A minibinder against a Flavobacteriales antibiotic biosynthesis monooxygenase

The target was an antibiotic biosynthesis monooxygenase from Flavobacteriales: MIVRIVKLMISKEKTNDFCLFFNTKKKQIEEFKGCVKVELLQDTKEPNLYFTYSHWEDEESLDNYRNSVFFKNVWNNTKLYFCGKPEAWSLNKTTSE

The starting binder was: GIEYTDEQFDAIYDQYLADVSLSDAAVRRKFAKMAKKLSPESARRLARLQAELLRERERRRNQ

Backbone model:
Amino acid sequence: MIVRIVKLMISKEKTNDFCLFFNTKKKQIEEFKGCVKVELLQDTKEPNLYFTYSHWEDEESLDNYRNSVFFKNVWNNTKLYFCGKPEAWSLNKTTSE
Amino acid sequence: GIEYTDEQFDAIYDQYLADVSLSDAAVRRKFAKMAKKLSPESARRLARLQAELLRERERRRNQ
């Protein structure tokens, strides 16, 4: 299972619109083959700082999503909200305590 | 083969440039898989995009 985290810096004046936009896409993302969950998270102190947090069954499922026409359309709309460069990580879950 | 638009190539560049956990070797492997599904023209554009992406990734590592 792959945990995907994407750090997004969202313009302060656009954060409400961004959250509404994400909510319109959340179910469609979750319907992709191999998507387990998708969440949008905000930093507790920095209102501009958001993270998408998602779980994918495997790397192929994640790659199929992020190379899809759907993702490219979502990304091109999402970047209109940015005030900084995004960063992203693909992570393995650990079994250690 | 599949034909990508300019906007699709931009999104590919942006997302792979943002991907901190990906090695250059992994980028090459993923782009090779992508290229197999593309038209000859889109595959050539992807190869040029890969070269630019890897140069920019190297530039950022040196900052």

Nothing was tested at the bench, and all structures and effects on binding are a model's predictions.

The first mutant swapped binder Val20 to Pro, and computed binding went down sharply. In the parent sequence, this loop residue lay against target Glu87 and Trp89 and formed a backbone hydrogen bond with Ala88, on a strand. The mutant could not be placed reliably, but proline has no amide hydrogen and restricts the backbone, so it probably disturbed that pairing.

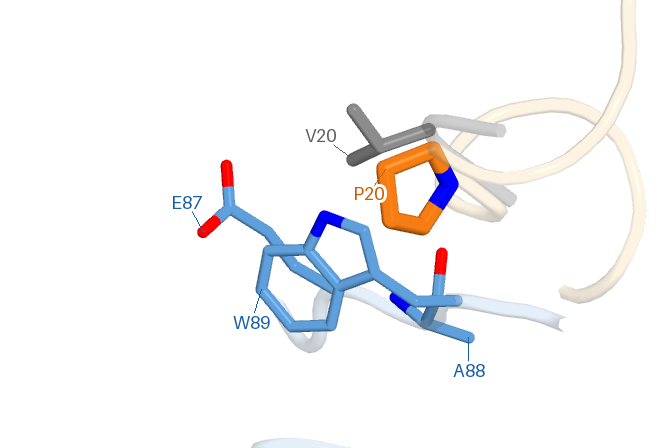
Val20 to Pro overlaid on the parent pose near target Glu87, Ala88 and Trp89, with the old side chain gray, the new one orange and the target's residues blue. These views use one predicted model apiece and draw its polar contacts as dashes; the text counts only contacts that most of the models share.

Asp14 to Tyr scored far below the parent sequence. From the binder's first helix, the aspartate had touched and hydrogen-bonded to target Trp75 and formed a salt bridge with Lys79. No dependable pose emerged, though a bulky, neutral ring would be a poor substitute for that small anion.

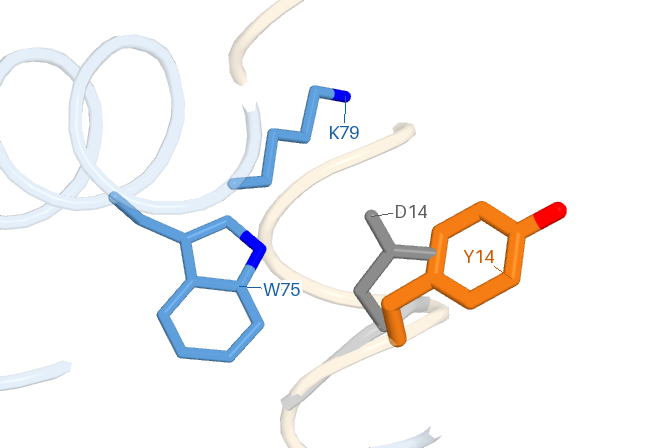
Asp14 to Tyr overlaid on the parent pose, beside target Trp75 and Lys79.

Ser21 to Pro with Leu22 to Phe ranked much lower. In the binder's loop, Ser21 had rested on target Trp89 and hydrogen-bonded to the Ser90 backbone, while Leu22 only grazed Arg66. Either a stiffened loop or the added bulk could explain why the mutant found no settled position.

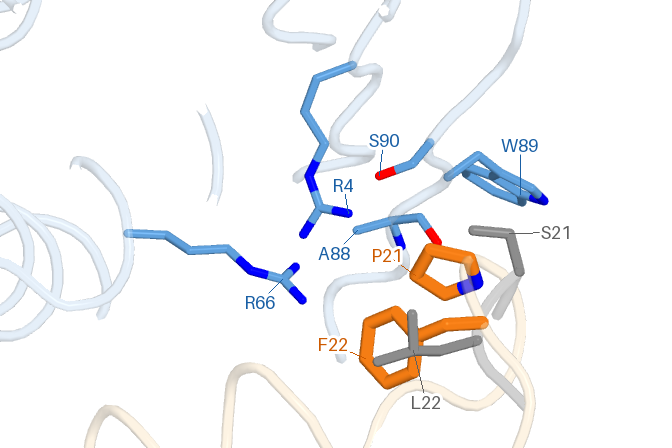
Ser21 to Pro and Leu22 to Phe overlaid on the parent pose, near target Arg66, Trp89 and Ser90.

Computed binding also fell steeply for Glu7 to Phe with Asp14 to Asn, and the pose became uncertain. Binder Glu7 had only brushed target Asn76. Asparagine keeps the size of aspartate but cannot form its salt bridge with target Lys79, which suggests that charge mattered, although the phenylalanine may have contributed.

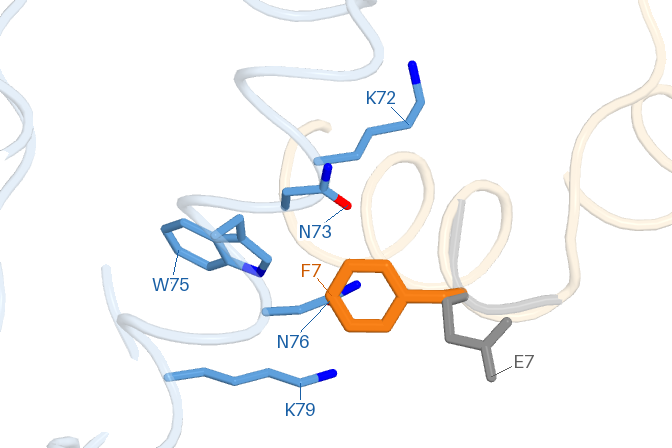
Glu7 to Phe overlaid on the parent pose, near target Lys72, Trp75 and Asn76.

A mutant combining Lys30 to Leu and Arg60 to Lys scored well below the parent sequence, with no trustworthy placement. Lys30, in the binder's second helix, had formed salt bridges with target Glu59 and Asp63, which leucine cannot do. In the third helix, Arg60 had lain against the like-charged target Lys85. That swap kept the charge, making the lost bridges the likelier cause.

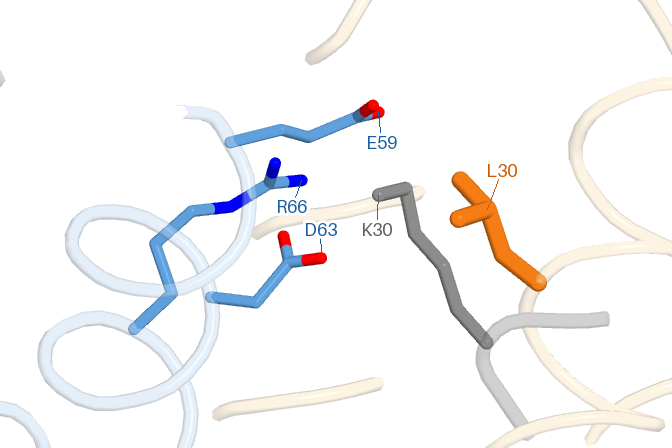
Lys30 to Leu beside target Glu59, Asp63 and Arg66.

Ala18 to Gly together with Val20 to Pro ranked far lower. Binder Ala18, at the end of the first helix, had touched target Pro86 and, like Val20, paired with the Ala88 backbone. The new pose was unresolved, and since the proline alone had caused a large drop, little could be learned about the glycine.

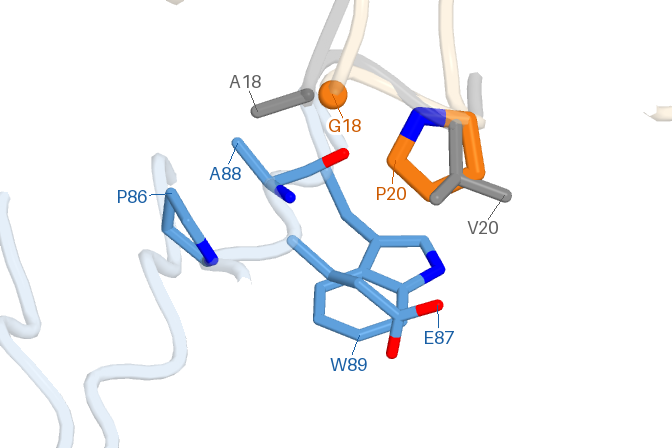
Ala18 to Gly and Val20 to Pro overlaid on the parent pose, along target Pro86 to Trp89.

With Ile12 to Tyr and Asp19 to Ile, computed binding went down a long way. Binder Ile12 had leaned on target Lys72, and Asp19 in the loop had formed salt bridges with Arg4 and Arg66. A hydrocarbon would leave both arginines without that partner, but with two swaps and no clear pose, the cause stayed open.

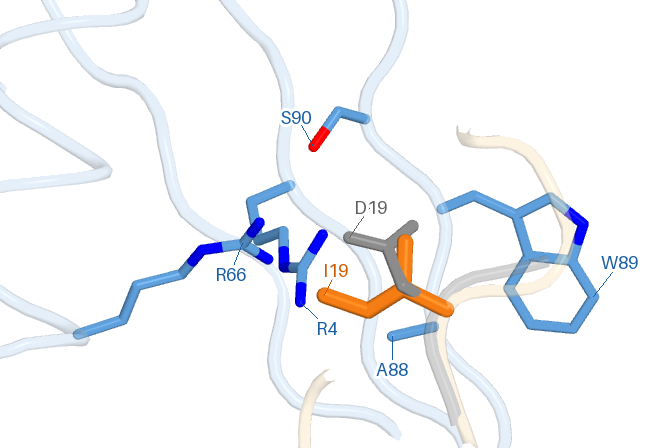
Asp19 to Ile overlaid on the parent pose, near target Arg4 and Arg66.

Ala18 to Gly paired with Leu22 to Val scored below the parent sequence, a clear though less severe drop. The model could not fix its position. Binder Leu22 had made little contact, whereas glycine removed the methyl group that met target Pro86 and may have loosened the end of the helix.

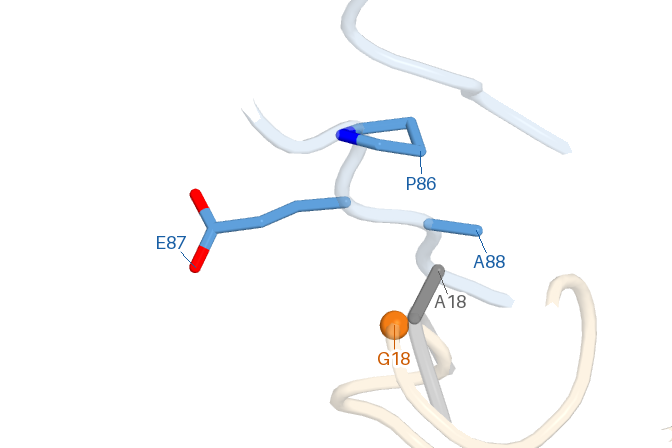
Ala18 to Gly beside target Pro86, Glu87 and Ala88.

The mutant carrying Ser21 to Val and Lys30 to Glu ranked much lower and lacked a reliable pose. Valine has no hydroxyl to offer the backbone of target Ser90, and glutamate would bring a negative charge toward target Glu59 and Asp63. Either change could have been costly.

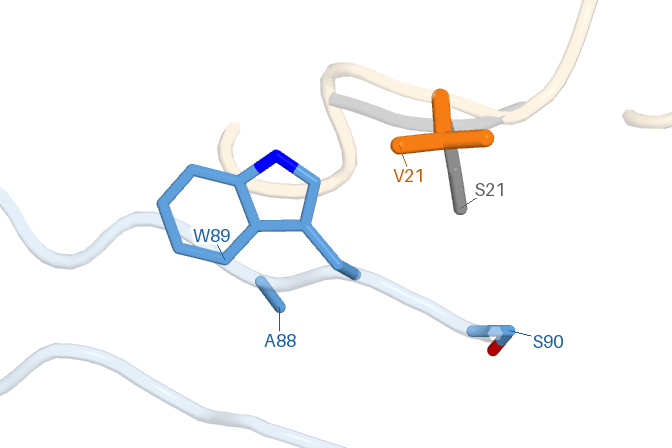
Ser21 to Val overlaid on the parent pose, near target Ala88, Trp89 and Ser90.

Asp19 to Glu with Ser21 to Phe sent computed binding far down. Glutamate kept the charge that had paired with target Arg4 and Arg66 but lengthened its reach, while phenylalanine put a large ring where serine had fitted against target Trp89. The loop may need short side chains at these positions, though the pose was too uncertain to show it.

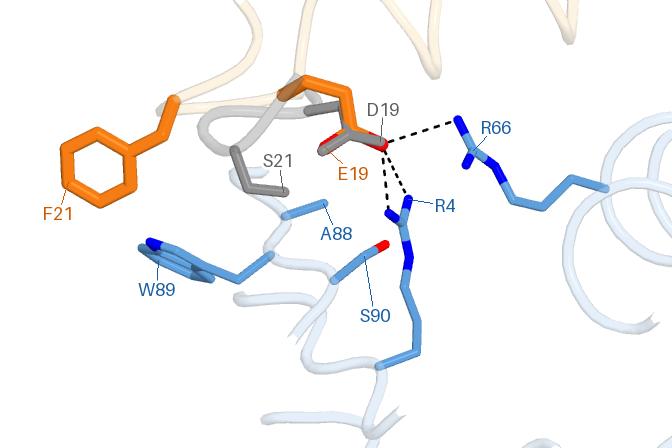
Asp19 to Glu and Ser21 to Phe near target Arg4, Arg66, Trp89 and Ser90.

Asp14 to Ser with Tyr16 to Asn scored far below the parent sequence. Binder Tyr16, in the first helix, had lain against target Arg66 and hydrogen-bonded to Asn67. No firm pose was found, but the shorter side chains presumably gave up both that aromatic contact and the salt bridge to target Lys79.

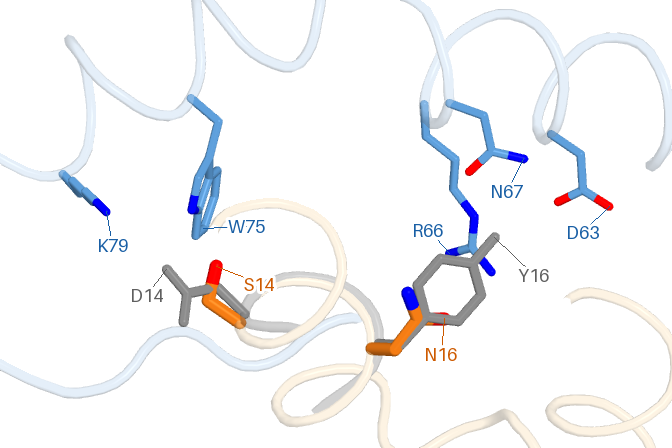
Asp14 to Ser and Tyr16 to Asn overlaid on the parent pose, near target Arg66, Asn67, Trp75 and Lys79.

For Tyr4 to Trp with Glu7 to Ser, computed binding went up sharply. Binder Tyr4, just ahead of the first helix, had only skimmed target Asn67 and Lys72, whereas the broader tryptophan ring settled against Lys72. Position 7 went from a glancing contact with target Asn76 to a hydrogen bond through the backbone. Binder Ala11 also gained contact with target Trp75, and Ile12 with Asn67, suggesting a better seated helix. Neither swap could be credited alone, and both entered the parent sequence.

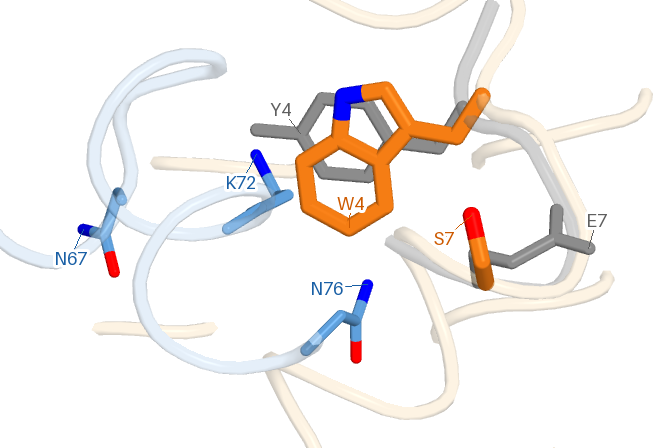
Tyr4 to Trp and Glu7 to Ser near target Asn67, Lys72 and Asn76.

Gln8 to Glu ranked higher than this new parent and was carried forward. The binder's glutamine had already rested on target Lys72. Glutamate, nearly the same shape, kept that contact and added a salt bridge, the likely source of the gain. Elsewhere, binder Gln15 came to touch target Trp75, while Asp14 lost its hydrogen bond to that ring.

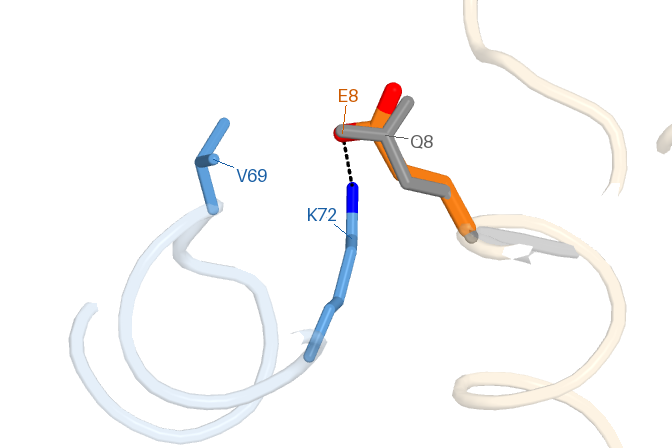
Gln8 to Glu beside target Val69 and Lys72.

Val20 to Lys scored far below the parent sequence and had no well-defined pose. The binder's valine had covered target Glu87 and Trp89, and a flexible lysine may have supported the loop less well. Lysine can still pair with the target's Ala88 backbone, however, so the contacts did not explain the size of the drop.

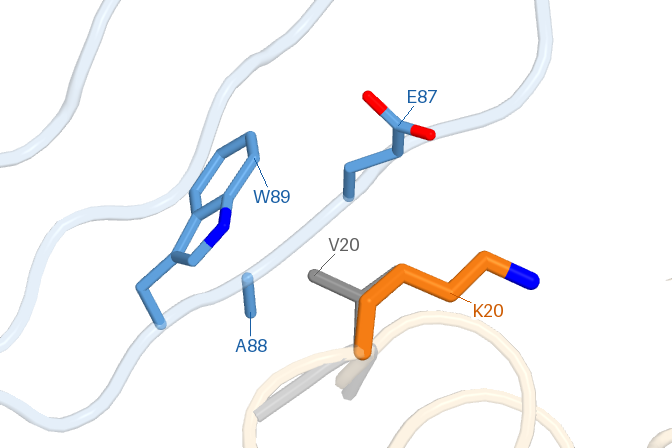
Val20 to Lys overlaid on the parent pose, near target Glu87, Ala88 and Trp89.

When Ala18 to Ile accompanied Val20 to Lys, computed binding went up, and this mutant became the parent sequence. Alanine had rested only on target Pro86, but isoleucine also lay against Trp75 and Ala88. Binder Lys20 kept the contact with target Trp89 and lost the one with Glu87, and both positions still paired with the Ala88 backbone. Since lysine alone had ranked far lower, the isoleucine made the difference, probably by filling a hydrophobic space between the target's helix and strand.

Neighbouring contacts shifted too. Binder Asp14 regained its hydrogen bond to target Trp75, and Ser21 nestled against Ser90. Binder Gln15 lost its contacts with target Arg66, and Lys30 came close to that like charge.

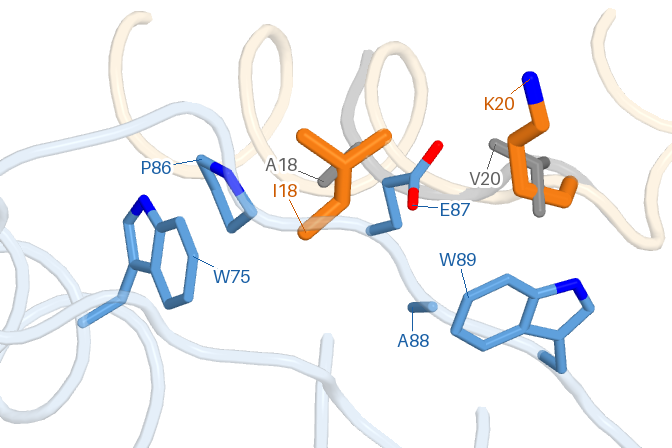
Ala18 to Ile and Val20 to Lys near target Trp75 and Pro86 to Trp89.

Gln15 to Lys with Lys33 to Asn ranked much lower, leaving the pose in doubt. Binder Gln15 had sat against target Phe71 and Trp75, while Lys33 in the second helix had no lasting contact. A positive charge at that enclosed position, near target arginines, was the more plausible cause.

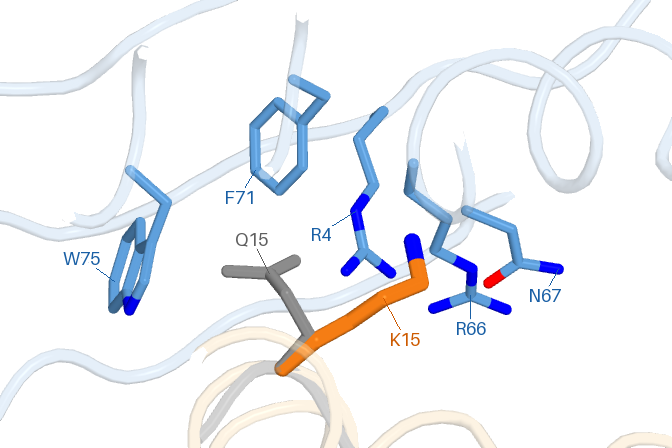
Gln15 to Lys overlaid on the parent pose, near target Arg4, Arg66, Phe71 and Trp75.

Asp14 to Tyr with Tyr16 to Gln brought computed binding steeply down, again without a dependable pose. The swaps removed the anion facing target Lys79 and the ring lying on target Arg66. The first had already been costly alone in the starting binder, so the share of the second was unclear.

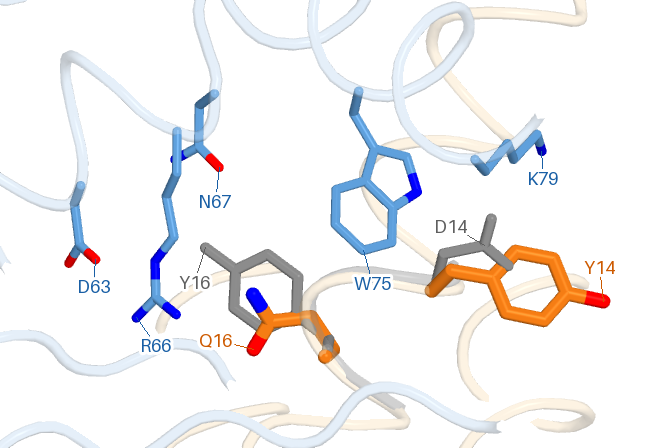
Asp14 to Tyr and Tyr16 to Gln overlaid on the parent pose, near target Arg66, Asn67, Trp75 and Lys79.

The best design carried Trp4, Ser7, Glu8, Ile18 and Lys20. It ranked far higher than the starting binder, with a confidently predicted interface, and its sequence was: GIEWTDSEFDAIYDQYLIDKSLSDAAVRRKFAKMAKKLSPESARRLARLQAELLRERERRRNQ

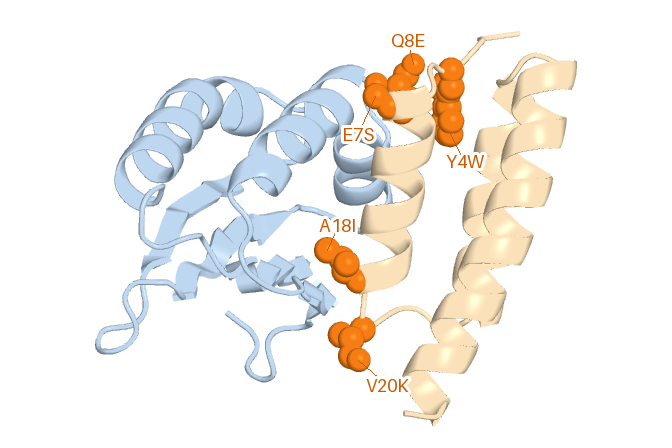
The final complex, with the target pale blue, the binder pale orange and the side chains changed from the start as orange spheres.

The predictions favor a binder whose first helix surrounds target Lys72 with an acid at position 8 and nonpolar side chains at 11 and 12, helped by the pair Trp4 and Ser7. They favor a branched hydrophobic residue at 18, reaching target Trp75, Pro86 and Ala88, and a backbone at 18 and 20 free to pair with Ala88. Lysine at 20 was tolerated only alongside Ile18.

They also favor keeping binder Asp14 opposite target Lys79, Asp19 between Arg4 and Arg66, and Lys30 facing Glu59 and Asp63, along with neutral Gln15, aromatic Tyr16 and small, polar Ser21. Apart from Asp14, these were changed only in double mutants, so their individual roles are less certain. The changes to avoid, by these predictions, are proline in the loop, glycine at 18, a positive charge at 15, and any swap that removes or reverses a paired charge.